# Designing a minibinder against glucokinase

The target is glucokinase from Micrococcales.

Target sequence: MPASDQTTRDPGTATALGVDVGGTTIKVGRVRADGTLTDTRTVPTPRDPHHLADAIAAEVERSPAPTVGVVTPGITDEQSGIISFAANLGWRDVPMREILEQRLGRPVSLGHDVRAGALAESLWGAGSTDMLFVPLGTGIASALVLDGAVRGTGWAGEIGQVLVPDPDEQLPPSGPTRPSRPVRRAFEQISSASAIADRYARRTGSTDVSGGSAHVLERAAGSEHHPADPIAVEVVRTAVETLADVLAQAAGLLGPVPIVLGGGLAHAGEDLLGPLQAGLEERLPAELRPSVRGQRSAPGPVASAPAGSRSTWGAADDPYCHTEPRRGRHLRGAAPEPR

Starting binder sequence: DDDDDDDDDDDEEKDRQLFHVLGILLYPVNSAPPPVKKLFFEEIKEVLASAAKKRLKKTKSKKRKKRLKKLLKAIKEGADFAEIFKLAKEAFFG

Backbone model:
């Protein structure tokens, strides 16, 4: 029998269940009345939305909680509760909140994982009541906070999908008046943590991406044991320049709203922040230059984050800002997603 | 003499994990009907108060004790959520 019906709350009773749905795994944690987080679990993500609801219901049944909050990847409209698109999970126009509420028999809060992370950074992390949160992980996304409130829903913040010049590939000249020009690719295919690792591996003729972007950054910096690798230098430089191009346009549109970088790549510290700040100074007059800092309340799994294990907002299967070898991503030799 | 906060580093990590989950619960609430919004906010305030009381018993930092007491007072007196969250940030992560 739950103790929540007594005149005083049993400190061991769960008051809320938090669920972080990723493309590969679901992370679950319980907030108890005594102010602790317990019963953290990681389970595989079912692809079928109704099987996902069954998995979450099983976690609720292990210990009752009056409130359930869920964050998901994909294009999430928090007002309607519909996820219009999540490529990694095969979701299109899924009425996810309705499915969850019907299965659980209680209200469910549903939101986008990156927008939830932005609120957390604004409230308790590196951000303030105004900020642009930009996690850099397997992909790139963003979320805007103004006056302490997250702005936008649905597709808002999908800056990783913007097509930018690919610094690694050019179209040949076509005709006497059409010179060679860059191929255009999604911004996240150039500047994300995964992109940096994949671009370096491709350009060095390697298939080994297990060191992730951290390895590329180390190779670019050099050490007393090896000189800076010029391929790594070029990959990092062009990733940072592309990031600066996109963020400078954001500053022009939004004003100099402070920028907080998230995801594992943001842990590179000054190896990333210094060049980025310099790039913004090259692109913006002083009055438009935003401050840039790294995330402090980096969201890990919903409470299962031992030291050395963490997730990034926007990419549920991007541990530690390193790229894992994976199939089906657009940065491998496999065919990219159809246009 | 706030340098005795060294013992609070382990507690800070636990607090960060808790606050991550509170963010998951809090963020979608703006789209919820008012009775659901109220339910979520009251649960969050109760959890914050309990966490603050627990930290207050454990911390040796005089500065953090003062901040935690200020947070608890604000919760008791029904301060608005913006003030409660600002005070929570200062008490747990300031």
């Amino acid at each position: 029998m739950p103790a929540s019906d007594q005149t005083t709350r049993d400190p061991g009773t769960a008051t809320a269940l938090g669920v972080d749905v990723g493309g590969t795994t679901i992370k679950v944690g319980r907030v108890r009345a005594d102010g602790t987080l317990t019963d953290t679990r990681t389970v595989p993500t079912p692809r079928d939305p109704h099987h996902l609801a069954d998995a979450i219901a099983a976690e609720v049944e292990r210990s009752p909680a009056p409130t359930v909050g869920v964050v998901t990847p994909g294009i999430t409209d928090e007002q309607s509760g519909i996820i219009s698109f999540a490529a990694n999970l095969g979701w299109r126009d899924v009425p996810m909140r309705e499915i969850l509420e019907q299965r659980l028999g209680r209200p469910v809060s549903l939101g986008h994982d990156v927008r939830a992370g932005a609120l957390a950074e604004s409230l308790w992390g590196a951000g303030s009541t105004d900020m642009l949160f930009v996690p850099l992980g397997t992909g790139i996304a963003s979320a805007l906070v103004l006056d302490g409130a997250v702005r936008g829903t649905g597709w808002a913040g999908e800056i990783g999908q913007v097509l930018v010049p690919d610094p690694d590939e050019q179209l040949p000249p076509s005709g006497p008046t059409r010179p060679s020009r860059p191929v255009r690719r999604a911004f996240e295919q150039i500047s994300s943590a995964s992109a940096i690792a994949d671009r370096y591996a491709r350009r060095t003729g390697s298939t080994d991406v297990s060191g992730g972007s951290a390895h590329v950054l180390e190779r670019a910096a050099g050490s007393e044991h090896h000189p800076a690798d010029p391929i790594a230098v070029e990959v990092v430089r062009t990733a940072v320049e592309t990031l600066a191009d996109v963020l400078a346009q954001a500053a022009g549109l939004l004003g100099p709203v402070p920028i907080v970088l998230g995801g594992g790549l943001a842990h590179a510290g000054e190896d990333l922040l210094g060049p980025l700040q310099a790039g913004l100074e090259e692109r913006l007059p002083a009055e438009l230059r935003p401050s840039v800092r790294g995330q402090r309340s980096a969201p890990g799994p919903v409470a299962s984050a031992p030291a050395g294990s963490r997730s990034t907002w926007g990419a549920a299967d991007d541990p530690y800002c390193h790229t894992e070898p994976r199939r089906g991503r657009h940065l491998r030799g496999a065919a990219p997603e159809p246009r | 003499d706030d340098d005795d906060d060294d013992d609070d580093d382990d507690d800070e990590e636990k607090d960060r994990q808790l606050f991550h989950v509170l963010g998951i619960l809090l963020y979608p609430v703006n789209s919820a009907p008012p009775p659901v919004k109220k339910l979520f906010f009251e649960e969050i305030k109760e959890v914050l108060a309990s966490a603050a009381k627990k930290r207050l018993k454990k911390t040796k930092s005089k500065k953090r004790k003062k901040r935690l007491k200020k947070l608890l007072k604000a919760i008791k007196e029904g301060a608005d959520f913006a003030e409660i969250f600002k005070l929570a940030k200062e008490a747990f992560f300031g």

All the structures and binding effects that follow are computed predictions, not measurements.

## Phe19 to Leu, Ser50 to Ala and Lys89 to Arg

Would swapping the binder's Phe19 to Leu, Ser50 to Ala and Lys89 to Arg give better or worse binding than the template, our best design so far? Worse, by prediction, so the starting design remains the template.

In helix 1, Leu19 still rests on the target's Trp124 and adds a hydrogen bond to it through its own backbone. In helix 2, Ala50 lacks the hydroxyl that bonded to the backbone of the target's Ala33. In helix 4, Arg89 leaves the target's Trp124 for Leu123 and trades a bond to the Gly125 backbone for one to Ser122. The lost hydroxyl or reduced packing around Trp124 could be responsible, but we cannot separate the swaps.

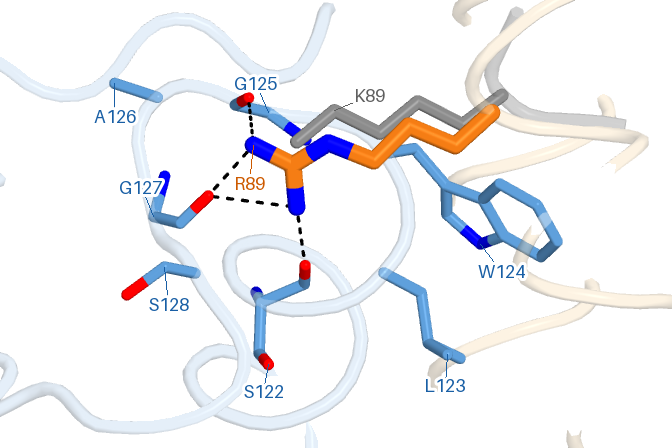
The Lys89 to Arg swap near the target's Ser122, Leu123, Trp124 and Gly127, with the old side chain gray, the new one orange and target residues blue. In every panel, a dashed line is a polar contact in that particular model; the description keeps to bonds found in a majority of the models.

## Ser31 to Asn and Glu43 to Thr

True or false: the variant with Ser31 to Asn and Glu43 to Thr would outperform the template? True, it is predicted to bind better, and both swaps are carried forward.

Binder position 31, in a loop, only grazes the target before and after. In helix 2, Glu43 gives up a salt bridge with the target's Arg9, and Thr43 settles against Thr15 on a target strand. An exposed salt bridge competes with water, so compact packing may be worth more here, though Asn31 could also contribute.

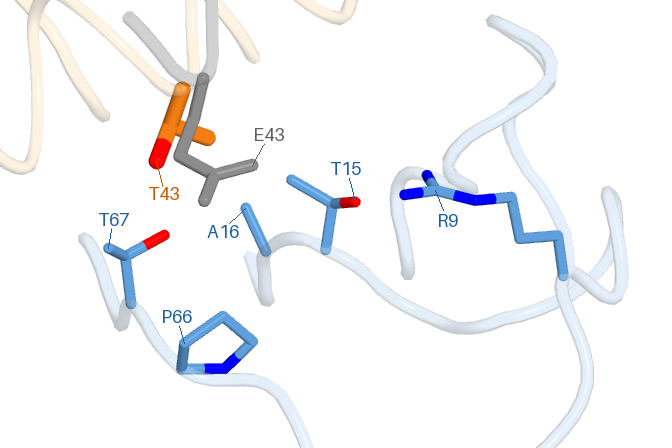
The Glu43 to Thr swap, with the target's Arg9, Thr15 and Thr67.

## Pro28 to Met

How does the Pro28 to Met variant bind compared with the template? It is predicted to bind far more weakly, and the template stays.

The binder's Pro28 lies in the loop after helix 1, against the target's Ser109, Leu110 and Gly111. With Met, the binder cannot be placed reliably, so there are no new contacts to interpret. Proline restricts the backbone and may help shape the loop in this sequence, but that is only an inference.

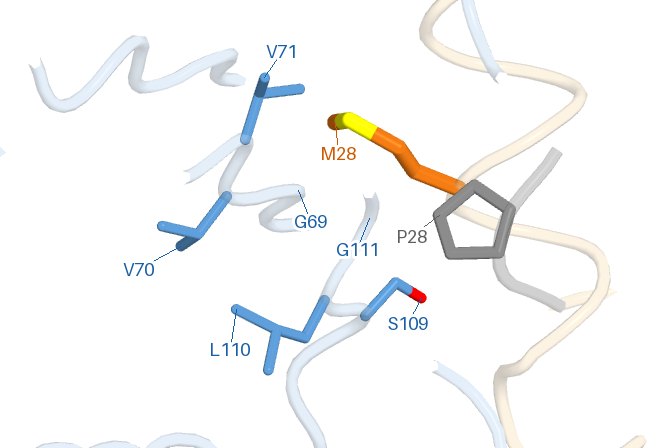
The Pro28 to Met swap, with the target's Ser109, Leu110 and Gly111.

## Phe19 to Leu, His20 to Tyr and Lys89 to Trp

Would combining Phe19 to Leu, His20 to Tyr and Lys89 to Trp help or hurt? The prediction is that it hurts, so none is kept.

The binder's Leu19 and Trp89 both touch the target's Trp124, but Trp89 loses the bonds that lysine made to the backbone of the target's Gly125 and Gly127. The bulkier Tyr20, in helix 1, keeps the target's Trp313 while shifting from Gly300 and Pro301 to Ala298, Pro299 and Gly314. Lysine's flexible, charged tip may suit backbone oxygens better than a rigid ring does. However, both variants that replace Lys89 also carry Leu19, so the blame is uncertain.

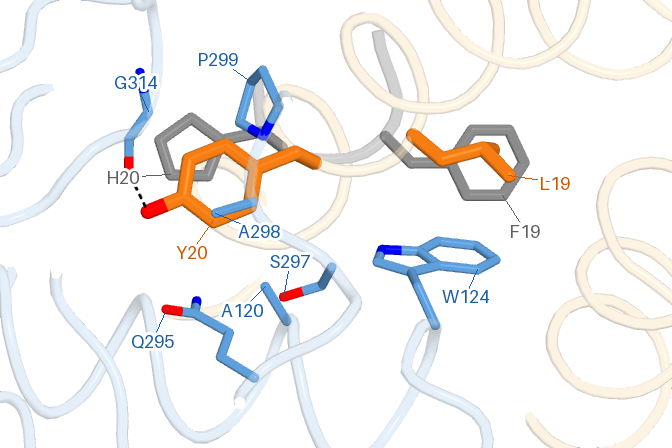
The His20 to Tyr and Phe19 to Leu swaps, with the target's Trp124, Ala298, Pro299 and Gly314.

## Arg16 to Phe

True or false: Arg16 to Phe would beat the template? False, the two are predicted to be about level, and Arg16 stays.

In helix 1, the binder's Arg16 touches the target's Ser297, whereas Phe16 reaches Trp124, Gly125, Arg296 and Ala298. Meanwhile the binder's His20 and Val21 lose the target's Trp313 and Val31, respectively. The gains and losses may simply cancel.

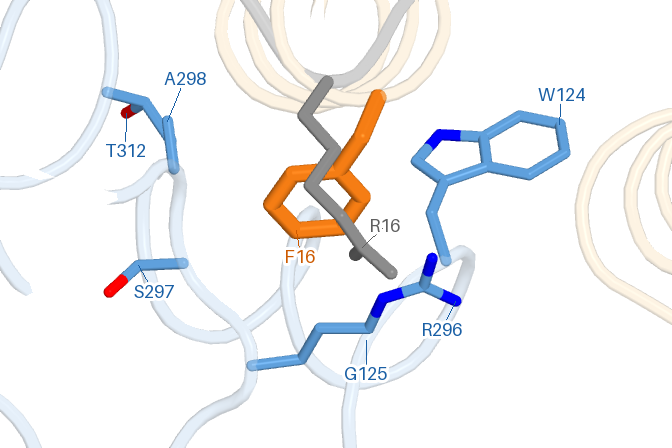
The Arg16 to Phe swap, with the target's Trp124, Gly125, Arg296, Ser297 and Ala298.

## Glu13 to Lys, Val21 to Ile and Phe93 to Glu

How does a variant with Glu13 to Lys, Val21 to Ile and Phe93 to Glu compare? Its modelled binding is much weaker, and the template is unchanged.

Binder position 13 has no lasting target contact either way. Ile21, in helix 1, keeps the target's Val31 and Leu37 and adds Gly29. Glu93, in helix 4, still meets the target's Trp124, but puts a charge where an aromatic ring was. Partly burying that charge is a plausible cost, although crowding by Ile21 cannot be excluded.

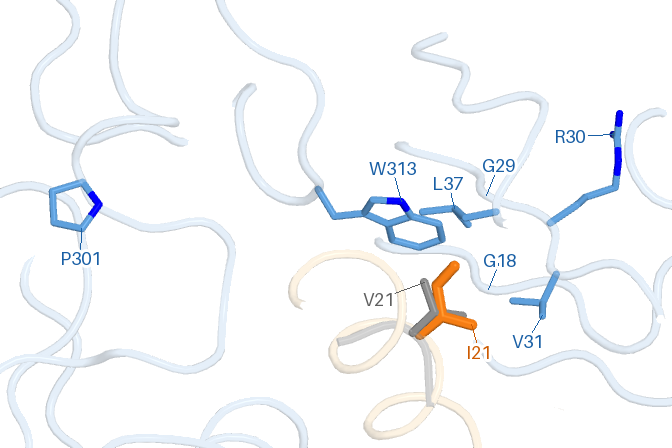
The Val21 to Ile swap, with the target's Gly29, Val31 and Leu37.

## Ala32 to Leu

Would Ala32 to Leu bind better or worse than the template? Better, the computation says, and this becomes the new template.

The binder's Ala32, in the loop before helix 2, makes no consistent target contact. Leucine reaches Ser109 on a target strand, and the binder's Leu25 gains packing against the target's Thr67 and Val68. The binder's Arg16 also bonds to the backbone of the target's Arg296. The longer nonpolar side chain probably fills unused space and helps seat its neighbors.

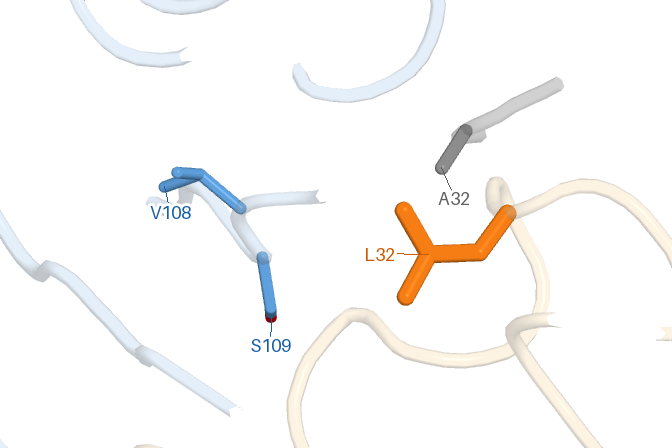
The Ala32 to Leu swap, with the target's Val108 and Ser109.

## Phe85 to Asn

True or false: Phe85 to Asn would improve on the template? True, predicted binding improves, and Asn85 is carried forward.

In helix 4, the binder's Phe85 lies against the target's Leu123 and Trp124. Asn85 keeps both contacts and adds a hydrogen bond to Trp124, which the binder's Leu26 now touches too. Tryptophan has a ring NH as well as a greasy face, so a small amide may suit this spot better than another large ring.

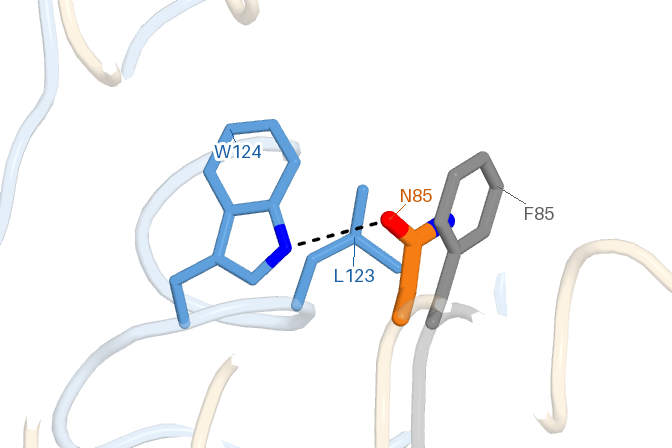
The Phe85 to Asn swap, with the target's Leu123 and Trp124.

## Ile24 to Thr, Leu26 to Met and Phe93 to Ile

How does binding respond to Ile24 to Thr, Leu26 to Met and Phe93 to Ile together? It is predicted to weaken greatly, so all are dropped.

In helix 1, the smaller, more polar Thr24 keeps the target's Gly69, Val70 and Val71 but loses Gly18 and Pro301. The binder's Met26 trades the target's Trp124 for Leu123, and the binder's His20 loses its hold on the target's Gly300 and Pro301. The binder's Ile93 still touches Trp124, though without a ring. Looser packing along helix 1 is a reasonable explanation. Both variants lacking Phe93 fare very poorly, but neither isolates it.

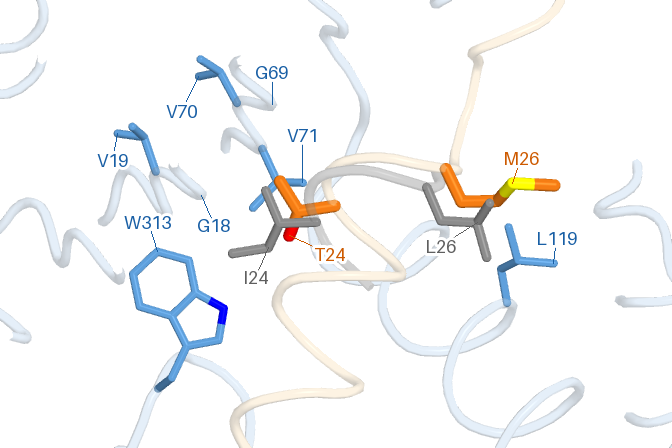
The Ile24 to Thr and Leu26 to Met swaps, with the target's Gly18, Gly69, Val70, Val71 and Leu119.

## Gly94 to Glu

Would Gly94 to Glu strengthen or weaken binding? Neither; the prediction is about the same, and Gly94 stays.

This is the binder's last residue, and neither version holds a contact with the target. The added charge presumably sits in water.

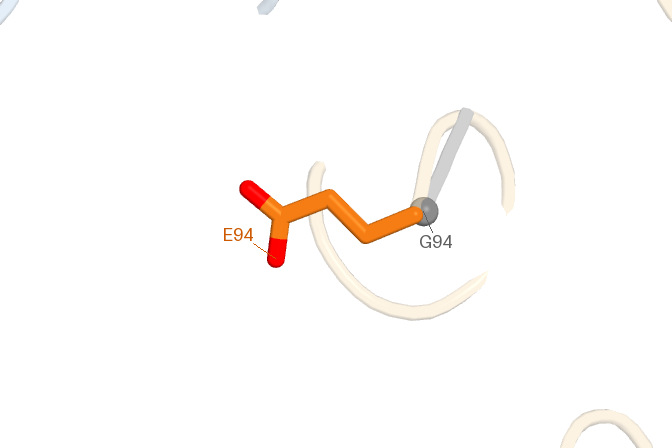
The Gly94 to Glu swap, with no target residue near enough to be drawn.

## Asp9 to Glu, Gly23 to Ala and Phe40 to Tyr

True or false: Asp9 to Glu, Gly23 to Ala and Phe40 to Tyr would together outperform the template? True, they are predicted to, and all enter the template.

Binder position 9 stays clear of the target. Ala23 only brushes the target's Ala116, Ala120 and Trp124, but may steady helix 1, since alanine favors helices more than glycine does. In helix 2, Tyr40 gives up the target's Ser109, keeps Thr67 and Val68, and adds a hydrogen bond to the Val68 backbone. A hydroxyl is well suited to a strand's exposed backbone, though the credit belongs to the group.

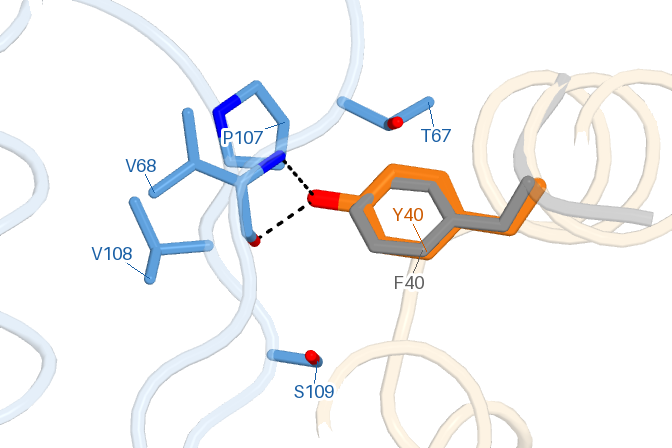
The Phe40 to Tyr swap, with the target's Thr67, Val68 and Ser109.

## Leu32 to Val and Tyr40 to Phe

How does the variant with Leu32 to Val and Tyr40 to Phe bind? More weakly than the template, by prediction, so Leu32 and Tyr40 stay.

The binder's Leu32 covers the target's Val108 and Ser109, while the shorter valine only skims Val108. The binder's Phe40 retains its packing but loses the bond to the target's Val68 backbone. This fits the idea that reach at 32 and a hydroxyl at 40 help, without telling us which matters more.

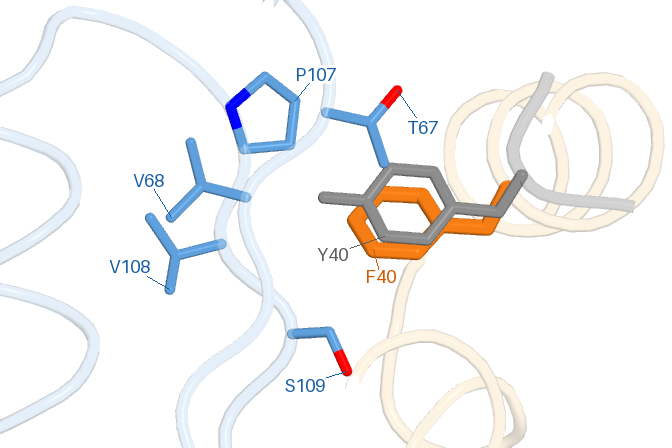
The Tyr40 to Phe swap, with the target's Thr67, Val68 and Ser109.

## Tyr27 to Val and Pro28 to Met

Would Tyr27 to Val with Pro28 to Met do better or worse? Neither; predicted binding is about equal, and the template stands.

The binder's Tyr27 hydrogen-bonds to the target's Glu78 and also packs against Gly111, Arg115, Ala116, Leu119 and Val150. Val27 keeps only Arg115 and Ala116. The binder's Met28 holds the target's Glu78 and Leu110 but loses Gly111. The contacts do not explain the tie, especially as Met28 alone was so damaging earlier. Perhaps the smaller neighbor makes room, or the swaps adopted since then make the loop more forgiving.

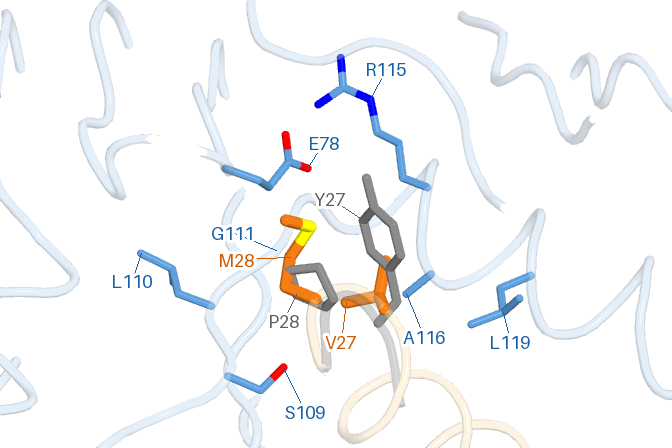
The Tyr27 to Val and Pro28 to Met swaps, with the target's Glu78, Leu110, Arg115 and Ala116.

## Leu25 to Phe

True or false: Leu25 to Phe would bind better than the template? False, it is predicted to bind far worse, and Leu25 stays.

In helix 1, the binder's Leu25 fits against the target's Ala16, Thr67 and Val68, while its backbone bonds to Ser109. Phe25 loses both Val68 and that bond. The binder's Leu32, Tyr40 and Thr43 also lose packing, on the target's Val108, Val68 and Thr67 respectively. The ring seems too bulky and may wedge its neighbors away.

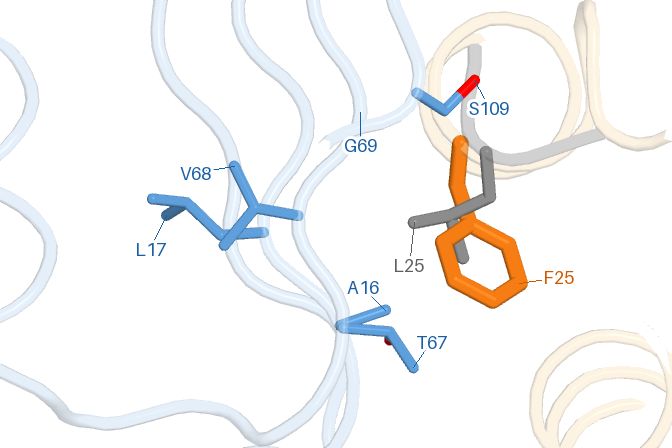
The Leu25 to Phe swap, with the target's Ala16, Thr67, Val68 and Ser109.

## Gln17 to Glu and Ala82 to Glu

How does the variant with Gln17 to Glu and Ala82 to Glu compare? It is expected to bind about as the template does, and neither swap is kept.

In helix 1, the binder's Gln17 rests on the target's Leu37, which Glu17 only grazes. Binder position 82, in helix 4, has no regular target contact. Both charges can probably stay in water at little cost.

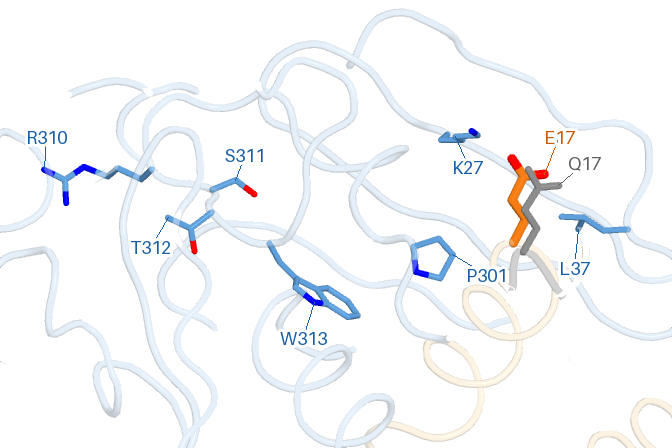
The Gln17 to Glu swap, with the target's Lys27, Leu37 and Trp313.

## The final design

The best design carries Asp9 to Glu, Gly23 to Ala, Ser31 to Asn, Ala32 to Leu, Phe40 to Tyr, Glu43 to Thr and Phe85 to Asn. It is predicted to bind far better than the start, with a confidently modelled interface.

Final binder sequence: DDDDDDDDEDDEEKDRQLFHVLAILLYPVNNLPPPVKKLYFETIKEVLASAAKKRLKKTKSKKRKKRLKKLLKAIKEGADFAEINKLAKEAFFG

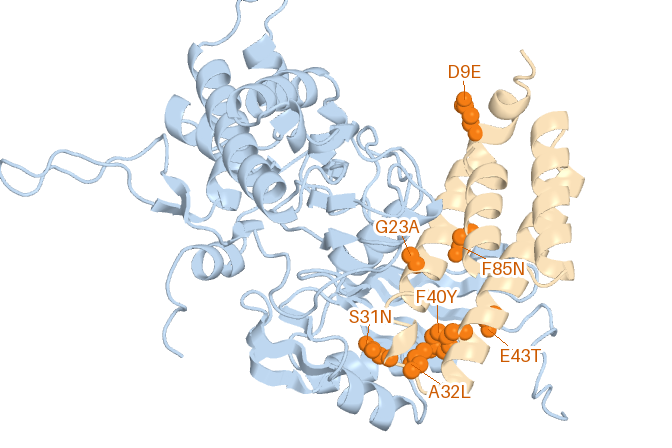
The whole final complex, with the target pale blue, the binder pale orange and the side chains that differ from the start as orange spheres.

## What this target wants from a binder

Along the target's strands, the predictions favor nonpolar side chains of fitting size: the binder's Val21, Ile24 and Leu25 in helix 1, and Leu32 reaching the target's Val108 and Ser109. The clearest thing to avoid is an aromatic ring at 25. From helix 2, they favor Tyr40 bonding to the target's Val68 backbone and a compact Thr43, though each arrived with other swaps.

Around the target's Trp124, they favor a mixture of packing and hydrogen bonds, with a small amide at binder position 85. On evidence from combined swaps, they also favor keeping Phe19, Leu26, Lys89 and Phe93 there, along with His20 beside the target's Trp313 and Ser50 beside its Ala33. A charge at 93 and a smaller polar residue at 24 look risky.

The binder's Tyr27 and Pro28 make broad contact yet can be replaced together, while Met28 alone is best avoided. Added negative charge at the peripheral binder positions 17, 82 and 94 is predicted to make little difference.